Editing a nanobody against Halobacillus molybdopterin converting factor subunit 1

Target, molybdopterin converting factor subunit 1 (possibly one domain of it): MLNKILFFAELQEKIGKESVEIDVTGKTVKQVKELMDSEHGLVKVHDAMTAINEEFATSDMVIEKDDVVAFIPPVSGG

Starting nanobody: EVQLQASGGGLVQAGGSLRLSCAASRSIASFLQFGWYRQAPGKQRELVASIFYNGGTYYPDSVKGRFAISRDNAENTVYLQMNSLKPEDTAVYYCNTTSFRLEPFWGQGTQVTVSS

The predicted pose of the binder on its target:
């Protein structure tokens, strides 16, 4: 089962896509960030805030089946 | 869900300005982010501005300093002010939003044409 991962701001620009679908069930947020860095060159993903569904997540939280994940990098204050 | 309607496009000479509007069918304060995108014929859709729930903004280098995104929560509308327009800015412009449930919603586009 594939999880949807959304990218915003500079991450979206770097990867060239708004989202990817990939099986990351059972991985931690940290492991998913490492995967995005290694497969897509998203070095800045390590600085991003992570959301899983409706909640912000810590690096140790585990991705579950059907979870949607978003990476939101630091952006300029309004 | 939310319906988004982009408007304000048109024909303008290079160096001119346009303001696009993205009207939402419900409160925009309840969304993670709003974005403006553009797509020229034969090209991939590209991000041109984002505004996030906390007021943070992002612009790619191609438009930074020329484009400004803003929102008016009372009018449930997000704007894109486009200044110093170039022929390269010619495209259909779309707005989108992402809910806090991480669900994306897209509006119909509005055509912007910049003549030299």
């Amino acid at each position: 089962m594939l999880n949807k991962i959304l990218f915003f701001a500079e991450l979206q620009e770097k990867i060239g896509k708004e989202s990817v679908e990939i099986d990351v069930t059972g991985k931690t947020v940290k492991q998913v960030k490492e995967l995005m860095d290694s497969e897509h060159g998203l070095v800045k993903v390590h600085d991003a805030m992570t959301a899983i569904n409706e909640e912000f997540a810590t690096s140790d939280m585990v991705i579950e089946k059907d979870d949607v994940v978003a990476f939101i990098p630091p952006v300029s204050g309004g | 869900e939310v319906q988004l309607q982009a408007s304000g496009g048109g024909l303008v000479q290079a160096g001119g300005s346009l303001r696009l509007s993205c009207a939402a069918s419900r409160s925009i304060a309840s969304f993670l982010q709003f974005g403006w995108y553009r797509q020229a014929p034969g090209k991939q859709r590209e991000l041109v501005a984002s505004i996030f729930y906390n007021g943070g903004t992002y612009y790619p280098d191609s438009v930074k300093g020329r484009f400004a995104i803003s929102r008016d929560n009372a009018e449930n509308t997000v704007y894109l002010q486009m200044n110093s327009l170039k022929p390269e800015d010619t495209a259909v412009y779309y707005c989108n939003t992402t809910s806090f449930r991480l669900e994306p919603f897209w509006g119909q586009g509005t055509q912007v044409t910049v003549s030299s």

The site spans the target's strand residues Leu6, Phe8, Met49, Ala51, Ile52, Val68 to Ala70 and Ile72, and its helical Glu10, Gln12 and Glu13. Loops contribute Ala9, Glu18, Asn53 to Phe56, and the tail from Val75 to Gly78.

All structures and binding outcomes here come from calculation, not experiment. Numbering is sequential along each chain. Each step edits the template, the best nanobody so far, and is compared with it.

Step 1. What does p.Gly56Pro do in CDR2? Result: It comes out far behind in the prediction. Gly56 only grazes the target's tail, whereas proline rests against target Val75 and Gly77. The closer contact does not explain the loss; the loop may need glycine's flexibility.

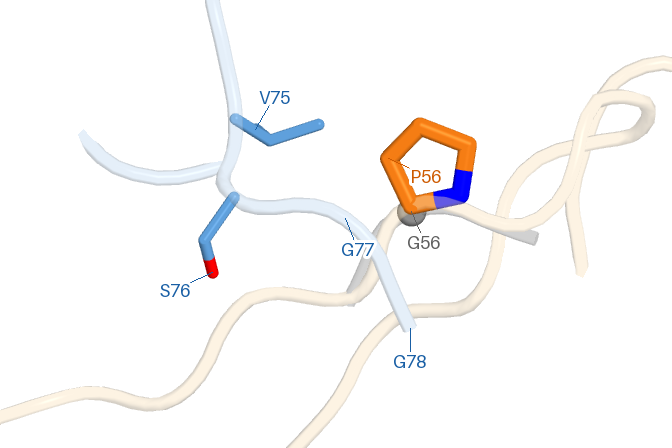
Edit p.Gly56Pro beside target Val75 to Gly78, with the old side chain gray, the new one orange and target residues blue. Dashes in these pictures mark polar contacts in a single prediction; the discussion ignores those that don't recur across predictions.

Step 2. How does p.Gln33Arg/p.Gly56Tyr/p.Tyr58Phe fare across CDR1 and CDR2? Result: The calculation strongly disfavors it. In the template, Gln33 lies against target Phe8, Gly56 skirts the tail, and Tyr58 hydrogen-bonds to target Glu13. The variant cannot be placed reliably, and no single edit can be blamed.

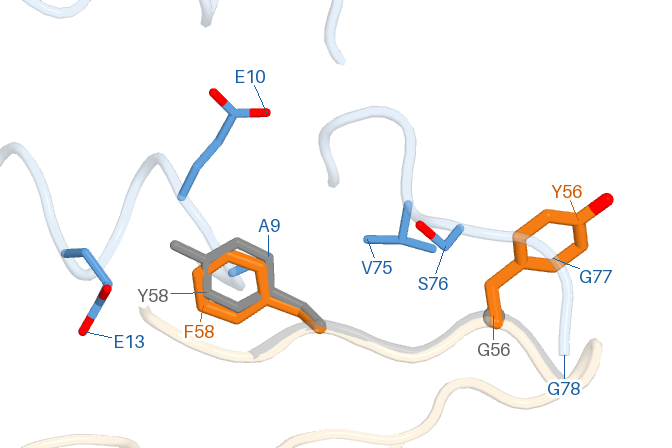
Edits p.Tyr58Phe and p.Gly56Tyr, overlaid on the template's pose, near target Ala9, Glu10, Glu13 and Val75 to Gly78.

Step 3. What follows from p.Tyr58Val in CDR2? Result: It is predicted to diminish binding greatly. Tyr58 covers target Ala9, Glu10 and Glu13 besides making its hydrogen bond. With valine, no dependable pose emerges, probably because this short side chain supplies neither the ring's broad face nor its hydroxyl.

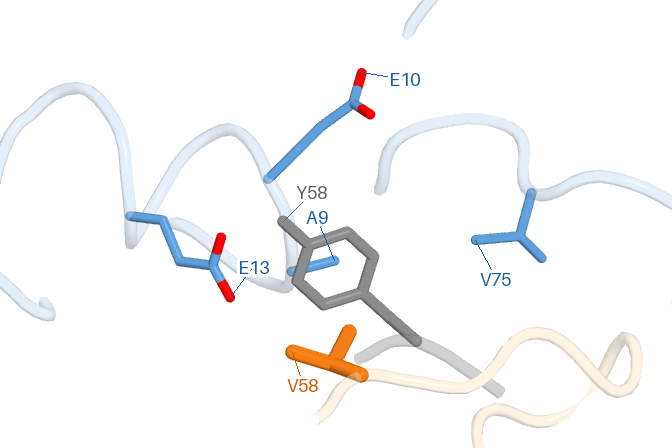
Edit p.Tyr58Val with target Ala9, Glu10, Glu13 and Val75.

Step 4. What is the effect of p.Tyr53Trp in CDR2? Result: The calculation favors it, and it becomes the template. Tyrosine contacts target Phe56, while tryptophan keeps that contact and also reaches target Met49. The larger ring plausibly buries more of this hydrophobic patch.

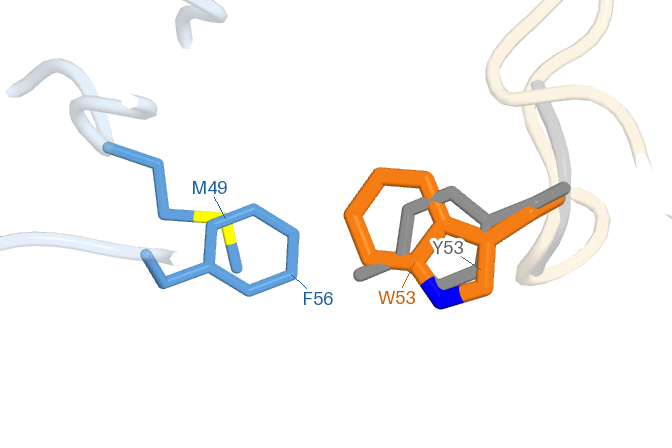
Edit p.Tyr53Trp with target Met49 and Phe56.

Step 5. How does p.Phe52Met compare, also in CDR2? Result: The variant falls far behind in the prediction. Phe52 nestles among target Phe8, Ile72 and Val75, but methionine retains only Val75. Hydrophobicity alone seems insufficient, and a flat, rigid ring probably fits better.

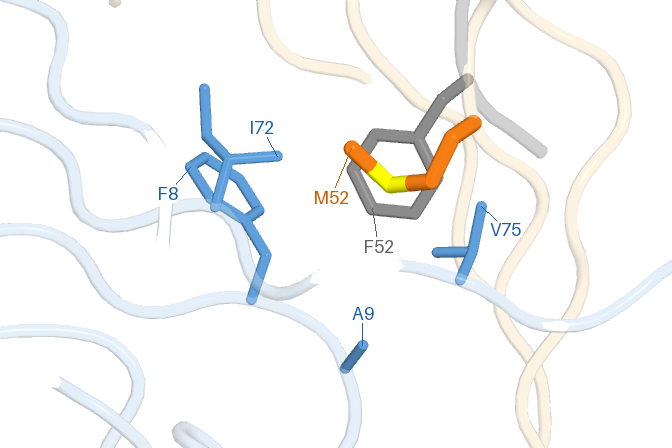
Edit p.Phe52Met with target Phe8, Ala9, Ile72 and Val75.

Step 6. What happens with p.Gly55Asn/p.Thr57Pro/p.Leu102Ala, in CDR2 and CDR3? Result: Predicted binding is greatly diminished, and the pose becomes uncertain. In the template, Gly55 brushes the tail, Thr57 makes a backbone hydrogen bond with target Ser76, and Leu102 contacts target Ala51, Asn53 and Val68 to Ala70. Proline lacks a backbone NH and alanine fills less space, so either could contribute.

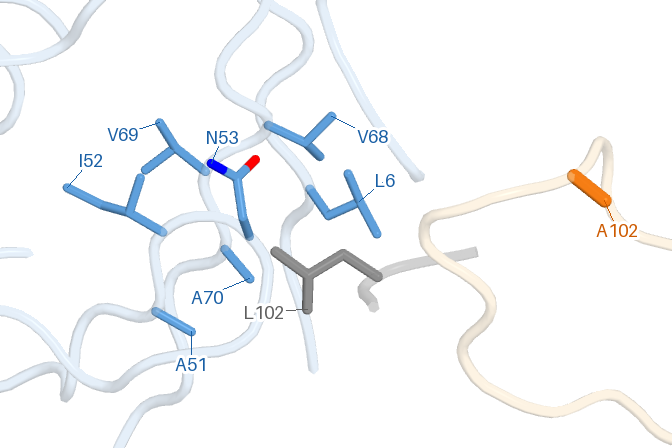
Edit p.Leu102Ala, overlaid on the template's pose, with target Leu6, Ala51 to Asn53 and Val68 to Ala70.

Step 7. What does p.Phe100Ser do in CDR3? Result: The prediction is essentially unchanged, and the template stays. Both side chains merely skim target Asn53 and Glu54, suggesting that the ring contributes little here.

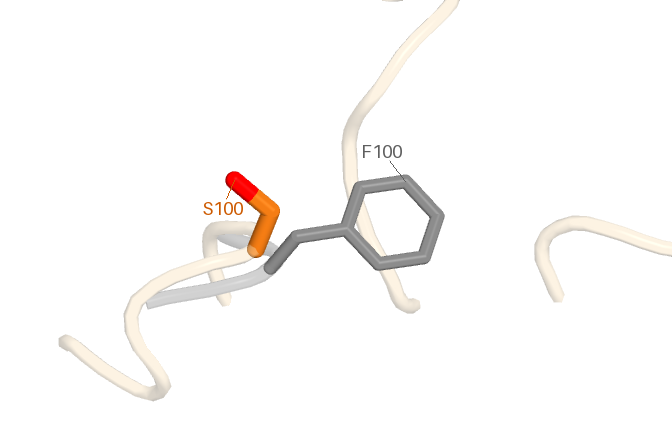
Edit p.Phe100Ser, with no target residue near enough to draw.

Step 8. How does p.Asn54His fare in CDR2? Result: It is predicted to boost binding and is carried forward. The binder's Asn54 has no lasting target contact, whereas histidine lies against target Gly78. Its ring may help hold the end of the tail.

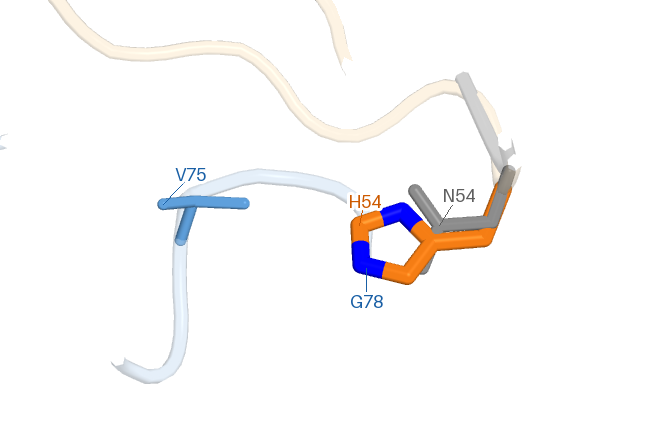
Edit p.Asn54His with target Val75 and Gly78.

Step 9. What comes of p.Leu102Pro in CDR3? Result: This edit is heavily disfavored by the calculation. Leucine's contacts around target Ala51 and Val68 to Ala70 vanish, and proline only grazes target Lys4. The binder's Arg101 loses its salt bridge to target Glu54, and Leu32 leaves target Phe8. New contacts from binder Trp53 and Phe100 apparently cannot compensate.

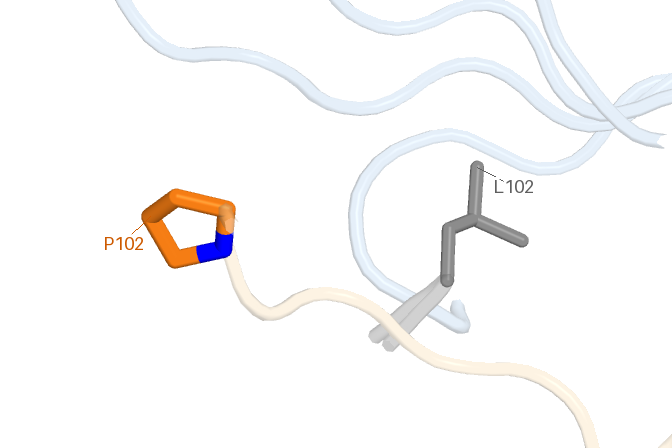
Edit p.Leu102Pro, with the template overlaid on the new pose and no target residue near enough to draw.

Step 10. And p.Leu102Thr at the same position? Result: It comes out far behind in the prediction. Threonine makes no sustained target contact, and Arg101's salt bridge again disappears, with the same gains at Trp53 and Phe100. Both steps suggest that leaving the target's hydrophobic strand surface uncovered is costly.

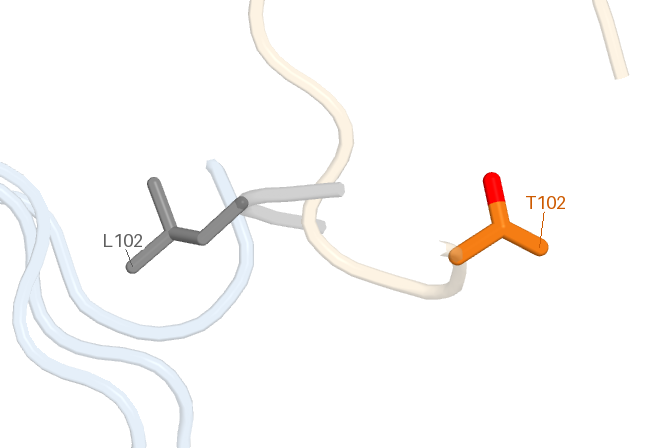
Edit p.Leu102Thr, with the template overlaid on the new pose and no target residue near enough to draw.

Step 11. What does p.Gly55Asn do alone in CDR2? Result: It finishes about level in the prediction and is not kept. Glycine has no consistent contact in this template, and asparagine just brushes target Ser76. This points toward the other edits as the cause of the loss in step 6, although the template has since changed.

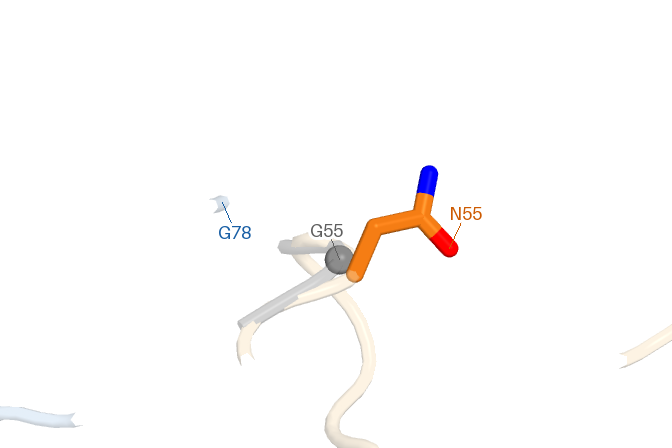
Edit p.Gly55Asn with target Gly78.

Step 12. How does p.Pro104Ile compare in CDR3? Result: Predicted binding hardly changes, so the template stands. Isoleucine reaches target Leu6, where proline has no stable contact. The hydrophobic pairing is reasonable but brings no evident gain by itself.

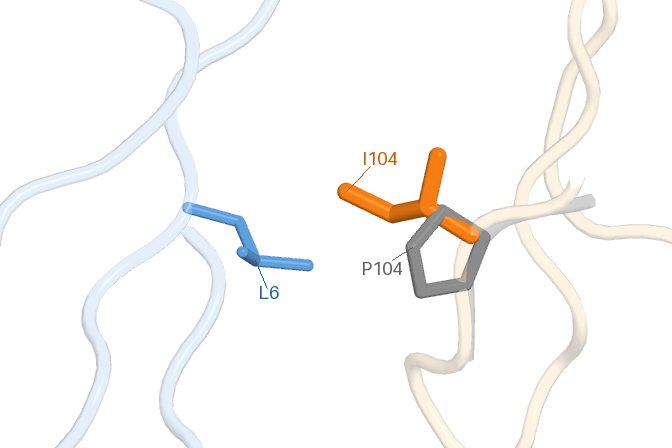
Edit p.Pro104Ile with target Leu6.

Step 13. What happens with p.Phe100Arg/p.Leu102Pro/p.Pro104Ile, all in CDR3? Result: The combination comes out ahead in the prediction and becomes the template. Arg100 lies against target Glu54 and forms a backbone hydrogen bond with it, where phenylalanine made only glancing contact. Pro102 now sits on target Leu6, Val68 and Ala70, partly replacing leucine's footprint, and Ile104 also meets Leu6.

The binder's Arg101 loses its salt bridge but gains a backbone hydrogen bond to target Asn53. Binder Leu32 moves from target Phe8 to Phe56, and Trp53 adds target Ile72. Alone, Pro102 is strongly disfavored and Ile104 is neutral, while Arg100 is untested. The edits therefore seem to cooperate in reseating the loop.

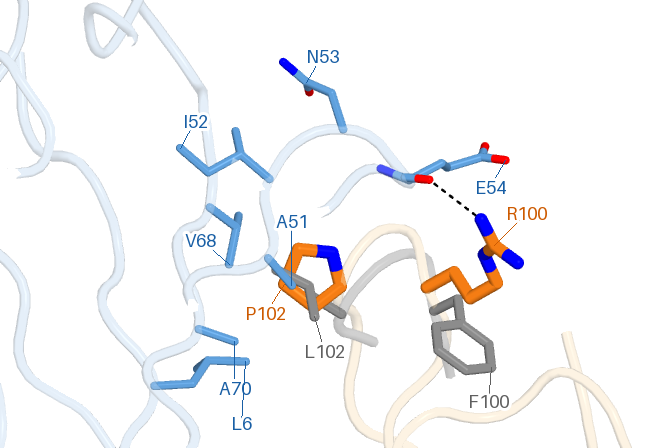
Edits p.Leu102Pro and p.Phe100Arg with target Leu6, Ala51 to Glu54, Val68 and Ala70.

Step 14. What follows from p.Phe52Leu/p.His54Met/p.Thr57Met in CDR2? Result: A large drop in binding is predicted. Leu52 keeps target Ile72 but exchanges Phe8 and Val75 for Ala9 and Pro73. Met54 loses histidine's contact with target Gly78, and Met57 lacks threonine's backbone bond to target Ser76. The weakened hold on Phe8 and the tail may explain the drop, though the edits cannot be separated.

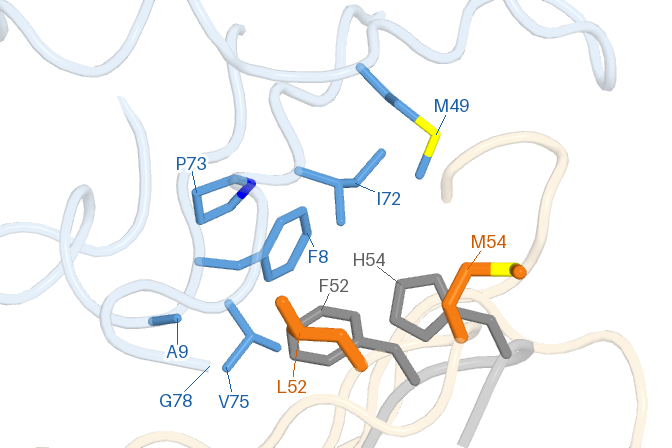
Edits p.Phe52Leu and p.His54Met with target Phe8, Ala9, Met49, Ile72, Pro73, Val75 and Gly78.

Step 15. How does p.Tyr58Phe/p.Arg101Leu/p.Ile104Glu fare across CDR2 and CDR3? Result: The calculation strongly disfavors this set. Phe58 preserves tyrosine's packing but cannot hydrogen-bond to target Glu13. Leu101 retains the backbone bonds to target Asn53 and Glu54, and Glu104 adds a salt bridge to target Lys4 while still touching Leu6. Binder His54 and Pro60 lose their contacts with target Gly78 and Glu13, respectively. The missing hydroxyl is one suspect, as are the charge changes near an acidic target loop.

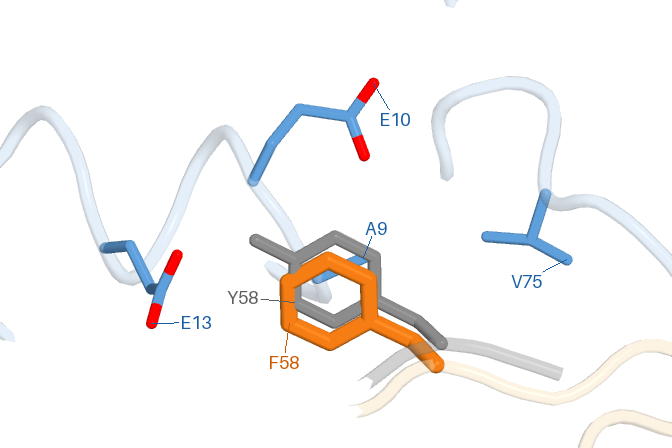
Edit p.Tyr58Phe with target Ala9, Glu10, Glu13 and Val75.

Step 16. What is the effect of p.Trp53Tyr/p.His54Ala/p.Tyr58Phe in CDR2? Result: The variant lands far behind in the prediction, without a trustworthy pose. The edits undo the two favored CDR2 changes, which contact target Met49 and Gly78, and remove the hydroxyl that bonds to target Glu13. Their individual shares are unknown.

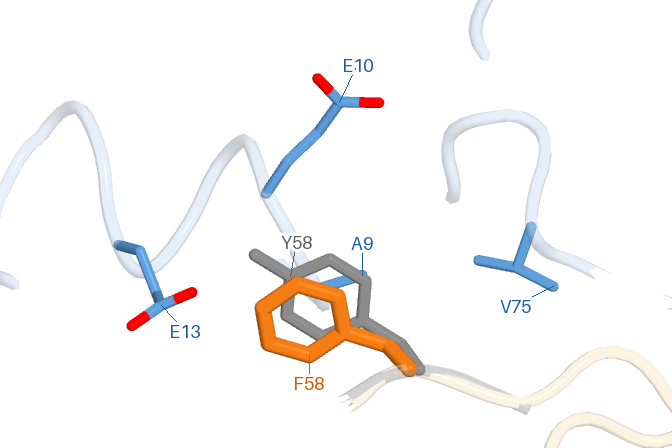
Edit p.Tyr58Phe, overlaid on the template's pose, with target Ala9, Glu10, Glu13 and Val75.

The best design overall is the template from step 13, carrying p.Tyr53Trp/p.Asn54His/p.Phe100Arg/p.Leu102Pro/p.Pro104Ile. It comes out far ahead of the start in the prediction, with a confidently modelled interface.

Final nanobody: EVQLQASGGGLVQAGGSLRLSCAASRSIASFLQFGWYRQAPGKQRELVASIFWHGGTYYPDSVKGRFAISRDNAENTVYLQMNSLKPEDTAVYYCNTTSRRPEIFWGQGTQVTVSS

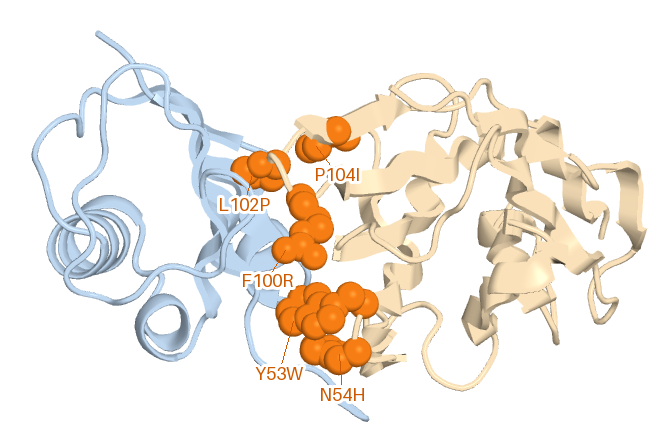
The whole final complex, with the target pale blue, the binder pale orange and side chains that differ from the start as orange spheres.

What does this target want from a binder? The predictions favor rings in CDR2: Phe52 against target Phe8, Ile72 and Val75; Trp53 over target Met49 and Phe56; His54 at target Gly78; and Tyr58 along target Ala9, Glu10 and Glu13. In CDR3 they favor hydrophobic cover of target Val68 and Ala70, from Leu102 or, better, from Pro102 together with Arg100 and Ile104. That combination also makes backbone hydrogen bonds to target Asn53 and Glu54.

The final model also retains polar links from binder Tyr37 to target Gln12, Arg45 to target Glu18 and Thr57 to target Ser76, though none is tested alone. The calculations argue against proline at binder position 56, removing the rings at 52 or 58, and threonine or an unaccompanied proline at 102. Every variant with Phe58 is also disfavored, but always alongside other edits. An added contact does not guarantee better predicted binding, and an edit disfavored alone may suit a loop whose neighboring residues change with it.